Designing a minibinder against receptor-type tyrosine-protein phosphatase C

The target is a fibronectin type-III domain of human receptor-type tyrosine-protein phosphatase C.

Target sequence: PPSQVWNMTVSMTSDNSMHVKCRPPRDRNGPHERYHLEVEAGNTLVRNESHKNCDFRVKDLQYSTDYTFKAYFHNGDYPGEPFILHHSTSYNS

Starting binder sequence: DEERRGAREYRRRVDDYYRHVQRNQAVVDGGAGREEKIRETRRHLRFLDRKARELRAVLRRTSHARLAQFARQFLGLPPEAVDHNRRVLRELLR

Folding the sequences together gives this model.
Amino acid sequence: PPSQVWNMTVSMTSDNSMHVKCRPPRDRNGPHERYHLEVEAGNTLVRNESHKNCDFRVKDLQYSTDYTFKAYFHNGDYPGEPFILHHSTSYNS
Amino acid sequence: DEERRGAREYRRRVDDYYRHVQRNQAVVDGGAGREEKIRETRRHLRFLDRKARELRAVLRRTSHARLAQFARQFLGLPPEAVDHNRRVLRELLR
């Protein structure tokens, strides 16, 4: 399986939106290149996105909510271990 | 209390990590001159080494789940990040 993504960051782009970026893993170990982002509120999956680049713009999140962001690479056969960061949204101003 | 202190430390260390990562990307991937990119890449390698030492100490003492998870994830990355940055440096020195 591919190695873990690195340099993952989660930045607020508004009170209820996030910009998630990362860098490709060293060891891709397969022919395809897809990045996945899973976003959870508590234990509930609220978003599940797949892109060719590790660059995700997550909009329309609930305000004042704690989210878990899990990013990983998929080589077509296997997912890599996710890098996990926590970030909260702001209240609605 | 312990949860609030851990949460504040988690945020502080993650924000510090973001600042260094974003600075490195802005310089190395941007229009900076070759010598500036070399200096930044060397500085970033030193940063990774220092943070690995700091986060090992954090991991030995913290009971805060998110902070421990962050530390473990970072410590799992230094060899890969070091390899990448060494390759970048090698290319710049050609």

All structures and effects on binding described here come from computation, not experiment.

Round 1. Gln73Ile + Leu77Tyr is predicted to strongly destabilize the complex relative to the starting design. In the binder's third helix, Gln73 packs against target Phe83 and Ile84 and hydrogen-bonds to the Ile84 backbone, while Leu77 rests on target Trp6 and Phe83. Isoleucine cannot make that hydrogen bond, and tyrosine needs more room than leucine. The mutant has no reliable bound structure, so either could be responsible, and neither is kept.

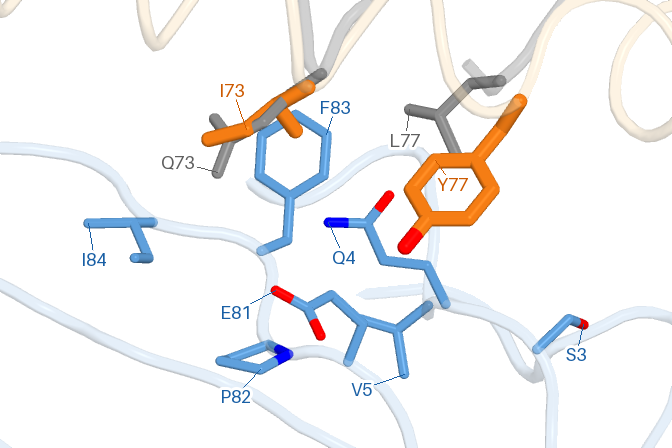
Gln73Ile + Leu77Tyr is overlaid on the earlier pose near target Phe83 and Ile84, with old side chains gray, new ones orange and target residues blue. Dashes in these pictures mark polar contacts in a single prediction; the text follows the consensus of the predictions, so the two can differ.

Round 2. Val21Thr + Gln73Met is predicted to be very harmful to binding. Binder Val21, in the first helix, lies against target Asn7, and threonine makes it more polar at a similar size. Methionine has roughly glutamine's reach but lacks its hydrogen-bonding amide. The mutant cannot be placed on the target with confidence, and the pair is dropped.

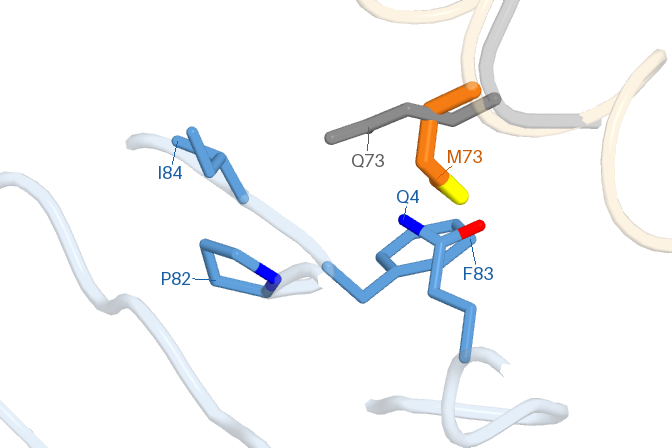
Gln73Met is overlaid on the earlier pose beside target Phe83 and Ile84.

Round 3. With Tyr10Gly + Gln69Ala, predicted binding is greatly diminished. Binder Tyr10, in the first helix, packs against target His86 and hydrogen-bonds to its backbone; Gln69, in the third, touches target Ile84. Both mutations strip away contact surface, and glycine also tends to weaken helices. No dependable pose emerges, and the starting design stays.

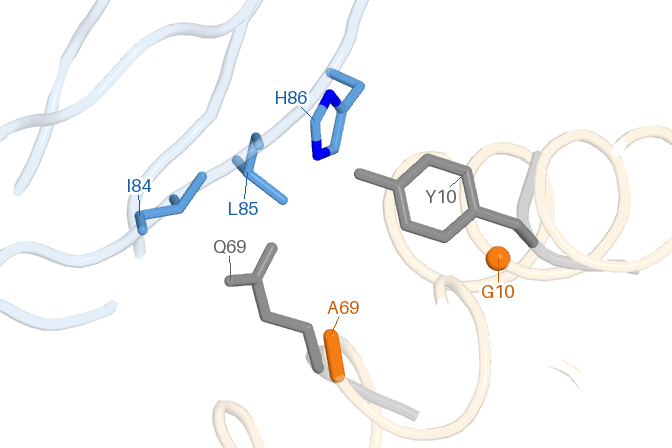
Tyr10Gly + Gln69Ala is overlaid on the earlier pose near target Ile84, Leu85 and His86.

Round 4. Leu77Tyr alone is classed as strongly affinity-reducing in the prediction. The binder's leucine fits against target Trp6 and Phe83, whereas the tyrosine mutant has no convincing bound arrangement. Aromatic neighbours do not guarantee room for another ring, and tyrosine may be too bulky or rigid here. This mutation could by itself account for round 1, and Leu77 stays.

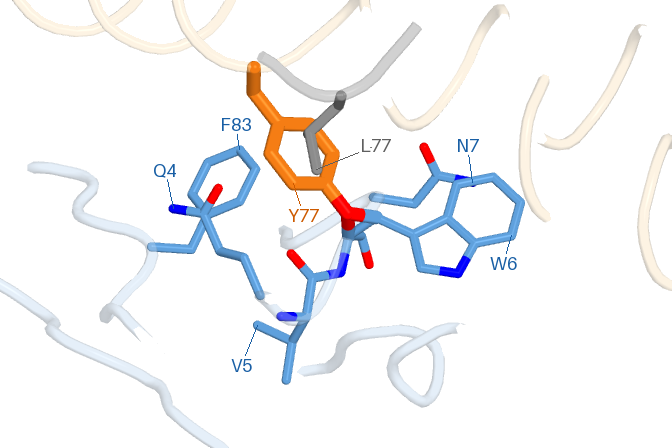
Leu77Tyr is shown with target Val5, Trp6, Asn7 and Phe83.

Round 5. For Gln73His + Leu77Phe, the computed outcome against the best design so far is a large loss. Rings replace both binder side chains that meet target Phe83, and the pose becomes uncertain. Phenylalanine lacks tyrosine's hydroxyl, so the result is consistent with a shape problem at position 77, although histidine could also disrupt the bond to the target's Ile84 backbone. Neither mutation is kept.

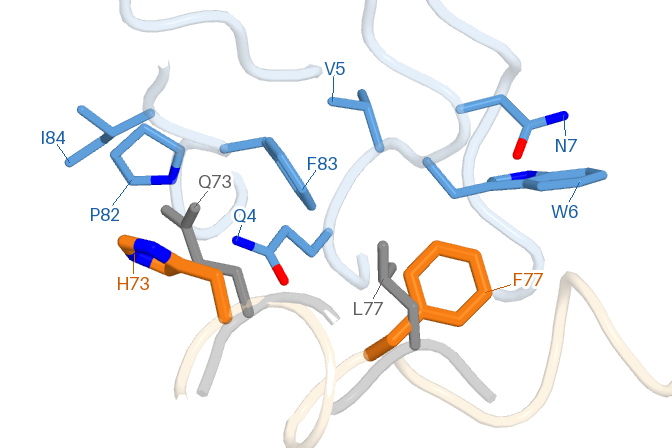
Gln73His + Leu77Phe is overlaid on the earlier pose near target Trp6, Phe83 and Ile84.

Round 6. Gln22Leu + Gln25Glu is predicted to strongly stabilize the complex. In the binder's first helix, Gln22 only grazes target Thr9 and Ser11, and Gln25 only grazes Asn7, Lys21 and Arg23. Now Leu22 packs against Thr9, and Glu25 forms salt bridges with Lys21 and Arg23, though binder Val14 loosens from target Leu85. A nonpolar side chain suits threonine's methyl group and an acid suits the basic patch, but their contributions cannot be separated. Both are carried forward in the best design so far.

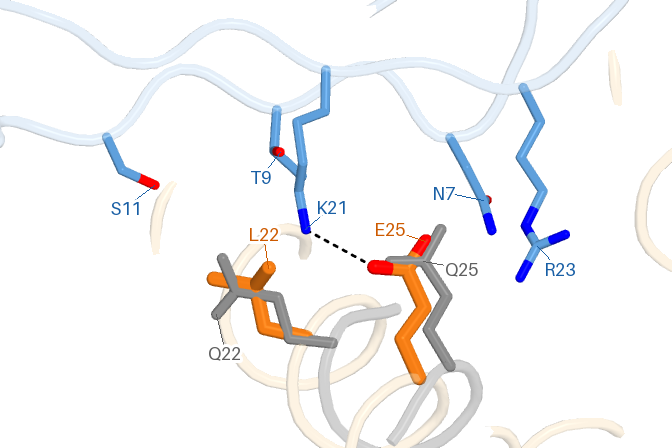
Gln22Leu + Gln25Glu is shown with target Thr9, Ser11, Lys21 and Arg23.

Round 7. For binding to the target, Asn85Asp is predicted to be harmful. This third-helix binder position makes no lasting target contact with either side chain. Elsewhere, binder Glu80 gains a hydrogen bond to target Ser3, and binder Tyr17 stops packing against target Asn7. The effect may be indirect, and the contacts do not clearly explain it. Asn85 stays.

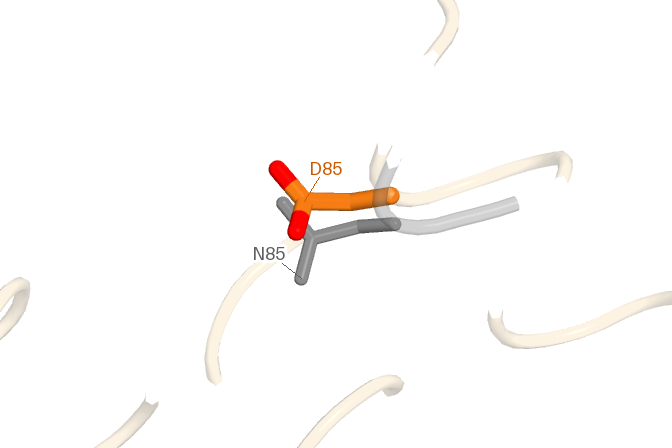
Asn85Asp is shown with no target residue close enough to draw.

Round 8. With Val14Leu + Gln73Ile, modelled binding is sharply diminished. Binder Val14, in the first helix, now only brushes target Leu85, but a longer side chain there, paired with Ile73, yields no trustworthy complex. Isoleucine again removes the amide that bonds to the target's Ile84 backbone, so the result says little about Leu14 itself. Both are discarded.

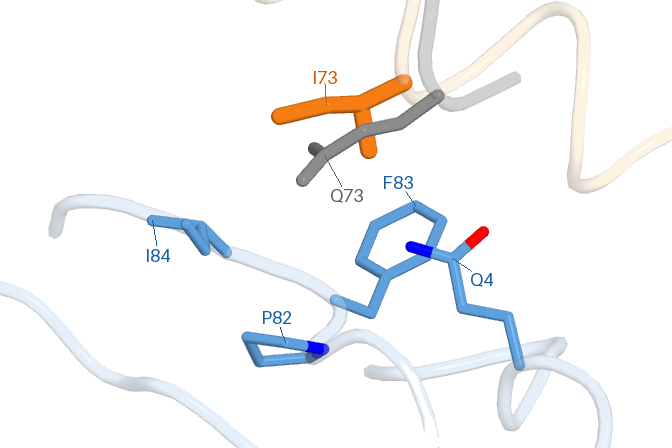
Gln73Ile is overlaid on the earlier pose near target Pro82, Phe83 and Ile84.

Round 9. Tyr10Leu + Gln69Val is classed by the calculation as strongly affinity-reducing. These binder positions contact target His86 and Ile84, respectively. The replacements retain more nonpolar surface than those of round 3, yet the binding mode is again unresolved. Leucine lacks tyrosine's ring and hydroxyl, and valine is shorter than glutamine and less suited to a helix. The pair is not kept.

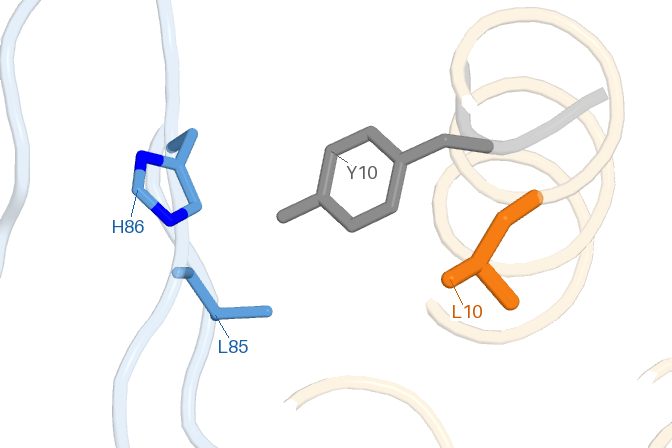
Tyr10Leu is overlaid on the earlier pose beside target Leu85 and His86.

Round 10. For Tyr10Leu alone, the predicted outcome is a large loss. Even with binder Gln69 intact, no reliable pose remains. Tyrosine's combination of packing on target His86 and bonding to its backbone probably matters, since neither leucine nor glycine can reproduce it. Tyr10 stays, and the earlier pairs cannot establish what position 69 needs.

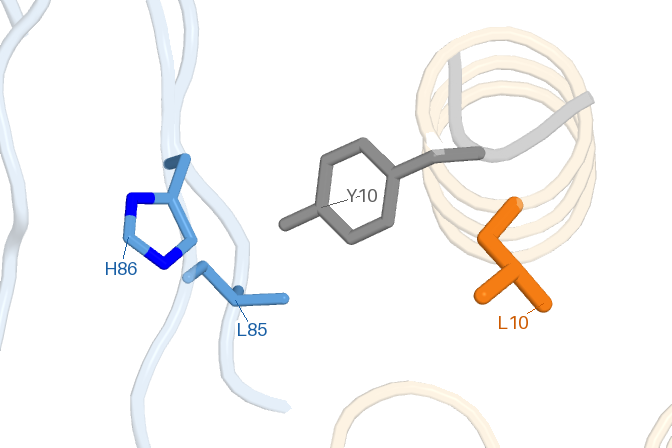
Tyr10Leu, as a single mutation, is overlaid on the earlier pose near target Leu85 and His86.

Round 11. Glu25Ala + Phe70Arg is expected to severely destabilize the complex. Alanine removes the binder charge that pairs with target Lys21 and Arg23. Arginine puts a charge in the third helix where binder Phe70 lies against the hydrophobic target Leu85. Either change could explain why the mutant has no credible pose, and neither is adopted.

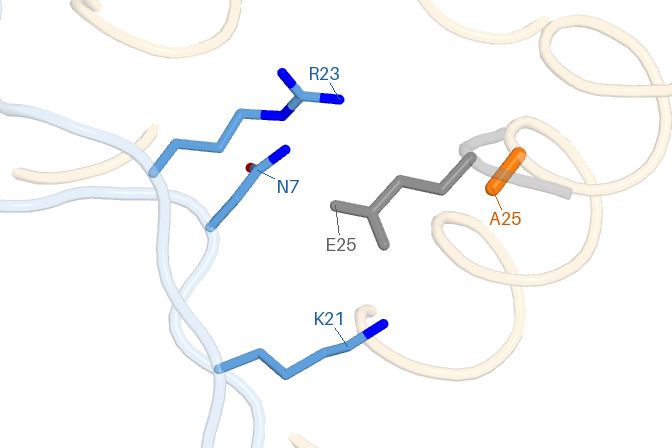
Glu25Ala is overlaid on the earlier pose near target Asn7, Lys21 and Arg23.

Round 12. Gln73Met alone is computed to be very harmful to binding. Methionine could in principle pack against target Phe83 and Ile84, yet the bound arrangement becomes uncertain. Methionine and isoleucine cannot supply the binder's hydrogen bond to the Ile84 backbone, and histidine offers different geometry, so the loss of that bond is a plausible common cause. Gln73 stays.

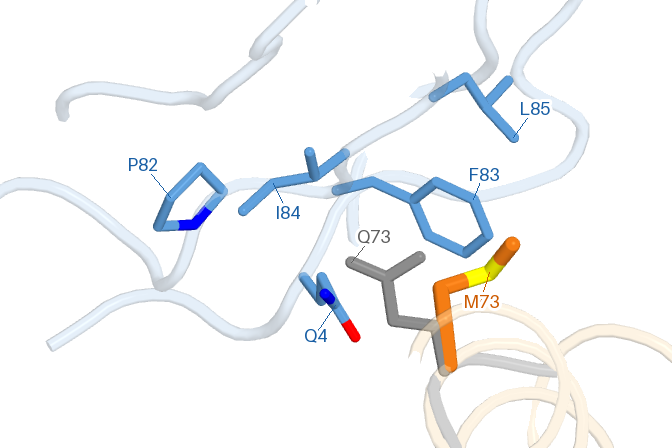
Gln73Met is overlaid on the earlier pose near target Phe83, Ile84 and Leu85.

Round 13. With Arg66Lys, predicted binding is diminished. Binder Arg66, in the third helix, forms a salt bridge with target Asp66 and both packs against and hydrogen-bonds to target His86. Lysine retains only the packing, and a new hydrogen bond from binder Glu80 to the target's Arg26 backbone apparently does not compensate. The charge is unchanged, so arginine's reach and broad guanidinium group probably matter. Arg66 stays.

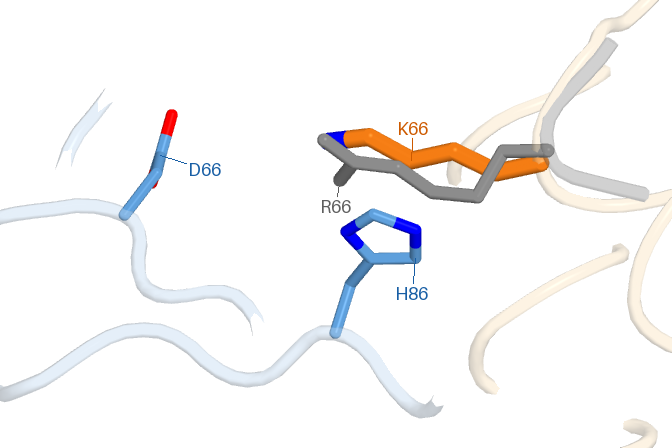
Binder Arg66Lys is shown with target Asp66 and His86.

Round 14. Tyr18Thr is classed as strongly affinity-enhancing in the prediction. Binder Tyr18, in the first helix, packs against target Thr9, Val10 and Leu85 and hydrogen-bonds to the Val10 backbone. Threonine keeps only the Thr9 contact, but binder Arg11 now packs against target His87, and binder Tyr17 against target Met8. The smaller side chain may let the helix settle more closely, which suggests that a well-connected residue can still obstruct its neighbours. Thr18 joins the best design so far.

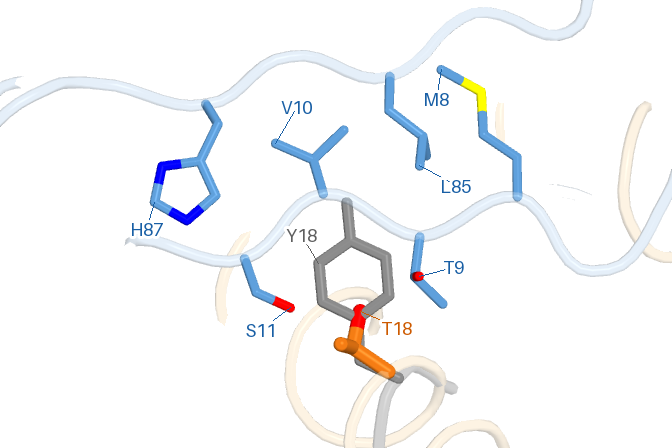
Tyr18Thr is shown with target Met8, Thr9, Val10, Leu85 and His87.

Round 15. For Asp29Glu, the predicted outcome against the best design so far is about even. Either acid at this position in the binder's first helix forms a salt bridge with target Arg23, whose flexible side chain probably accommodates the difference in length. Asp29 stays.

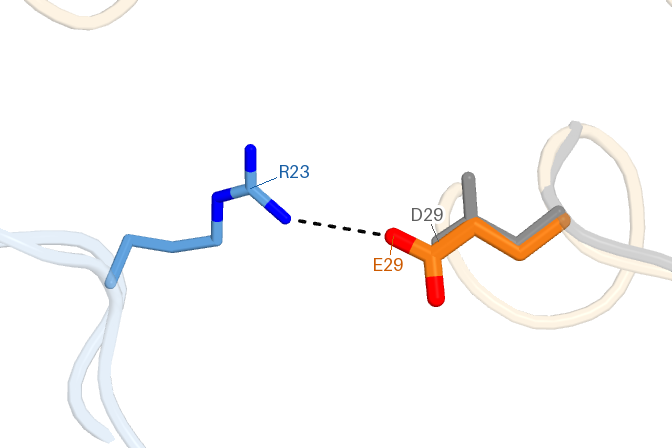
Asp29Glu is shown with target Arg23.

Round 16. Arg43Ala is predicted to leave the stability of the complex essentially unchanged. The position lies in the binder's second helix, and neither side chain holds a contact with the target. Binder Glu25 loses its salt bridge to target Arg23 in this model, with no evident cost. The mutation is not kept.

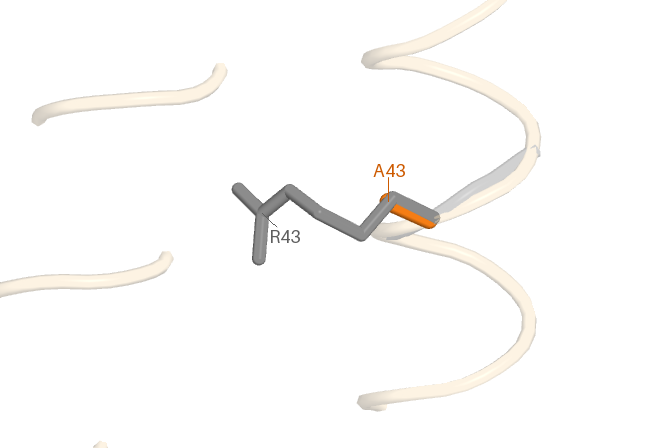
Arg43Ala is shown with no target residue near enough to draw.

The best design overall is that of round 14, carrying Tyr18Thr + Gln22Leu + Gln25Glu. Its interface is modelled with confidence, and it is predicted to bind far better than the starting design.

Final binder sequence: DEERRGAREYRRRVDDYTRHVLRNEAVVDGGAGREEKIRETRRHLRFLDRKARELRAVLRRTSHARLAQFARQFLGLPPEAVDHNRRVLRELLR

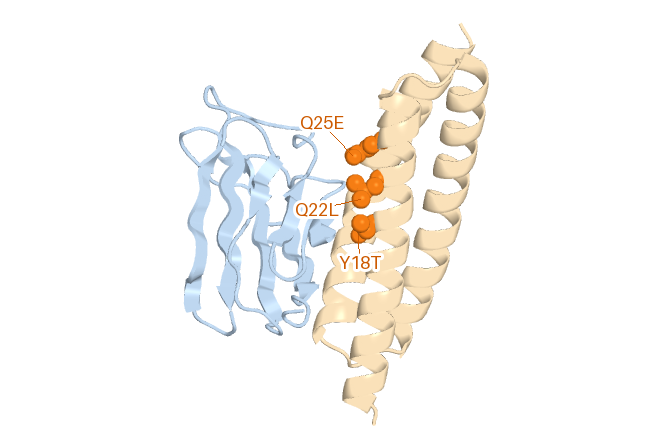
The final complex shows the target in pale blue, the binder in pale orange and the side chains that differ from the start as orange spheres.

The predictions favor a binder whose first and third helices meet the target strand from Phe83 to His87 with a mix of packing and hydrogen bonds. They favor tyrosine at binder position 10 for target His86, glutamine at 73 for the Ile84 backbone, arginine at 66 for Asp66 and His86, and leucine at 77 against Trp6 and Phe83. Binder Gln69 and Phe70 cover target Ile84 and Leu85, although neither is tested alone.

Beside target Thr9, the predictions favor a small threonine at binder position 18 and a nonpolar leucine at 22, the latter introduced together with glutamate at 25. That glutamate and either acid at 29 complement the target's Lys21 and Arg23. The changes to avoid, by these predictions, are nonpolar replacements for binder Tyr10 or Gln73, an aromatic ring at 77, a return to tyrosine at 18, lysine at 66 and, for unclear reasons, aspartate at 85.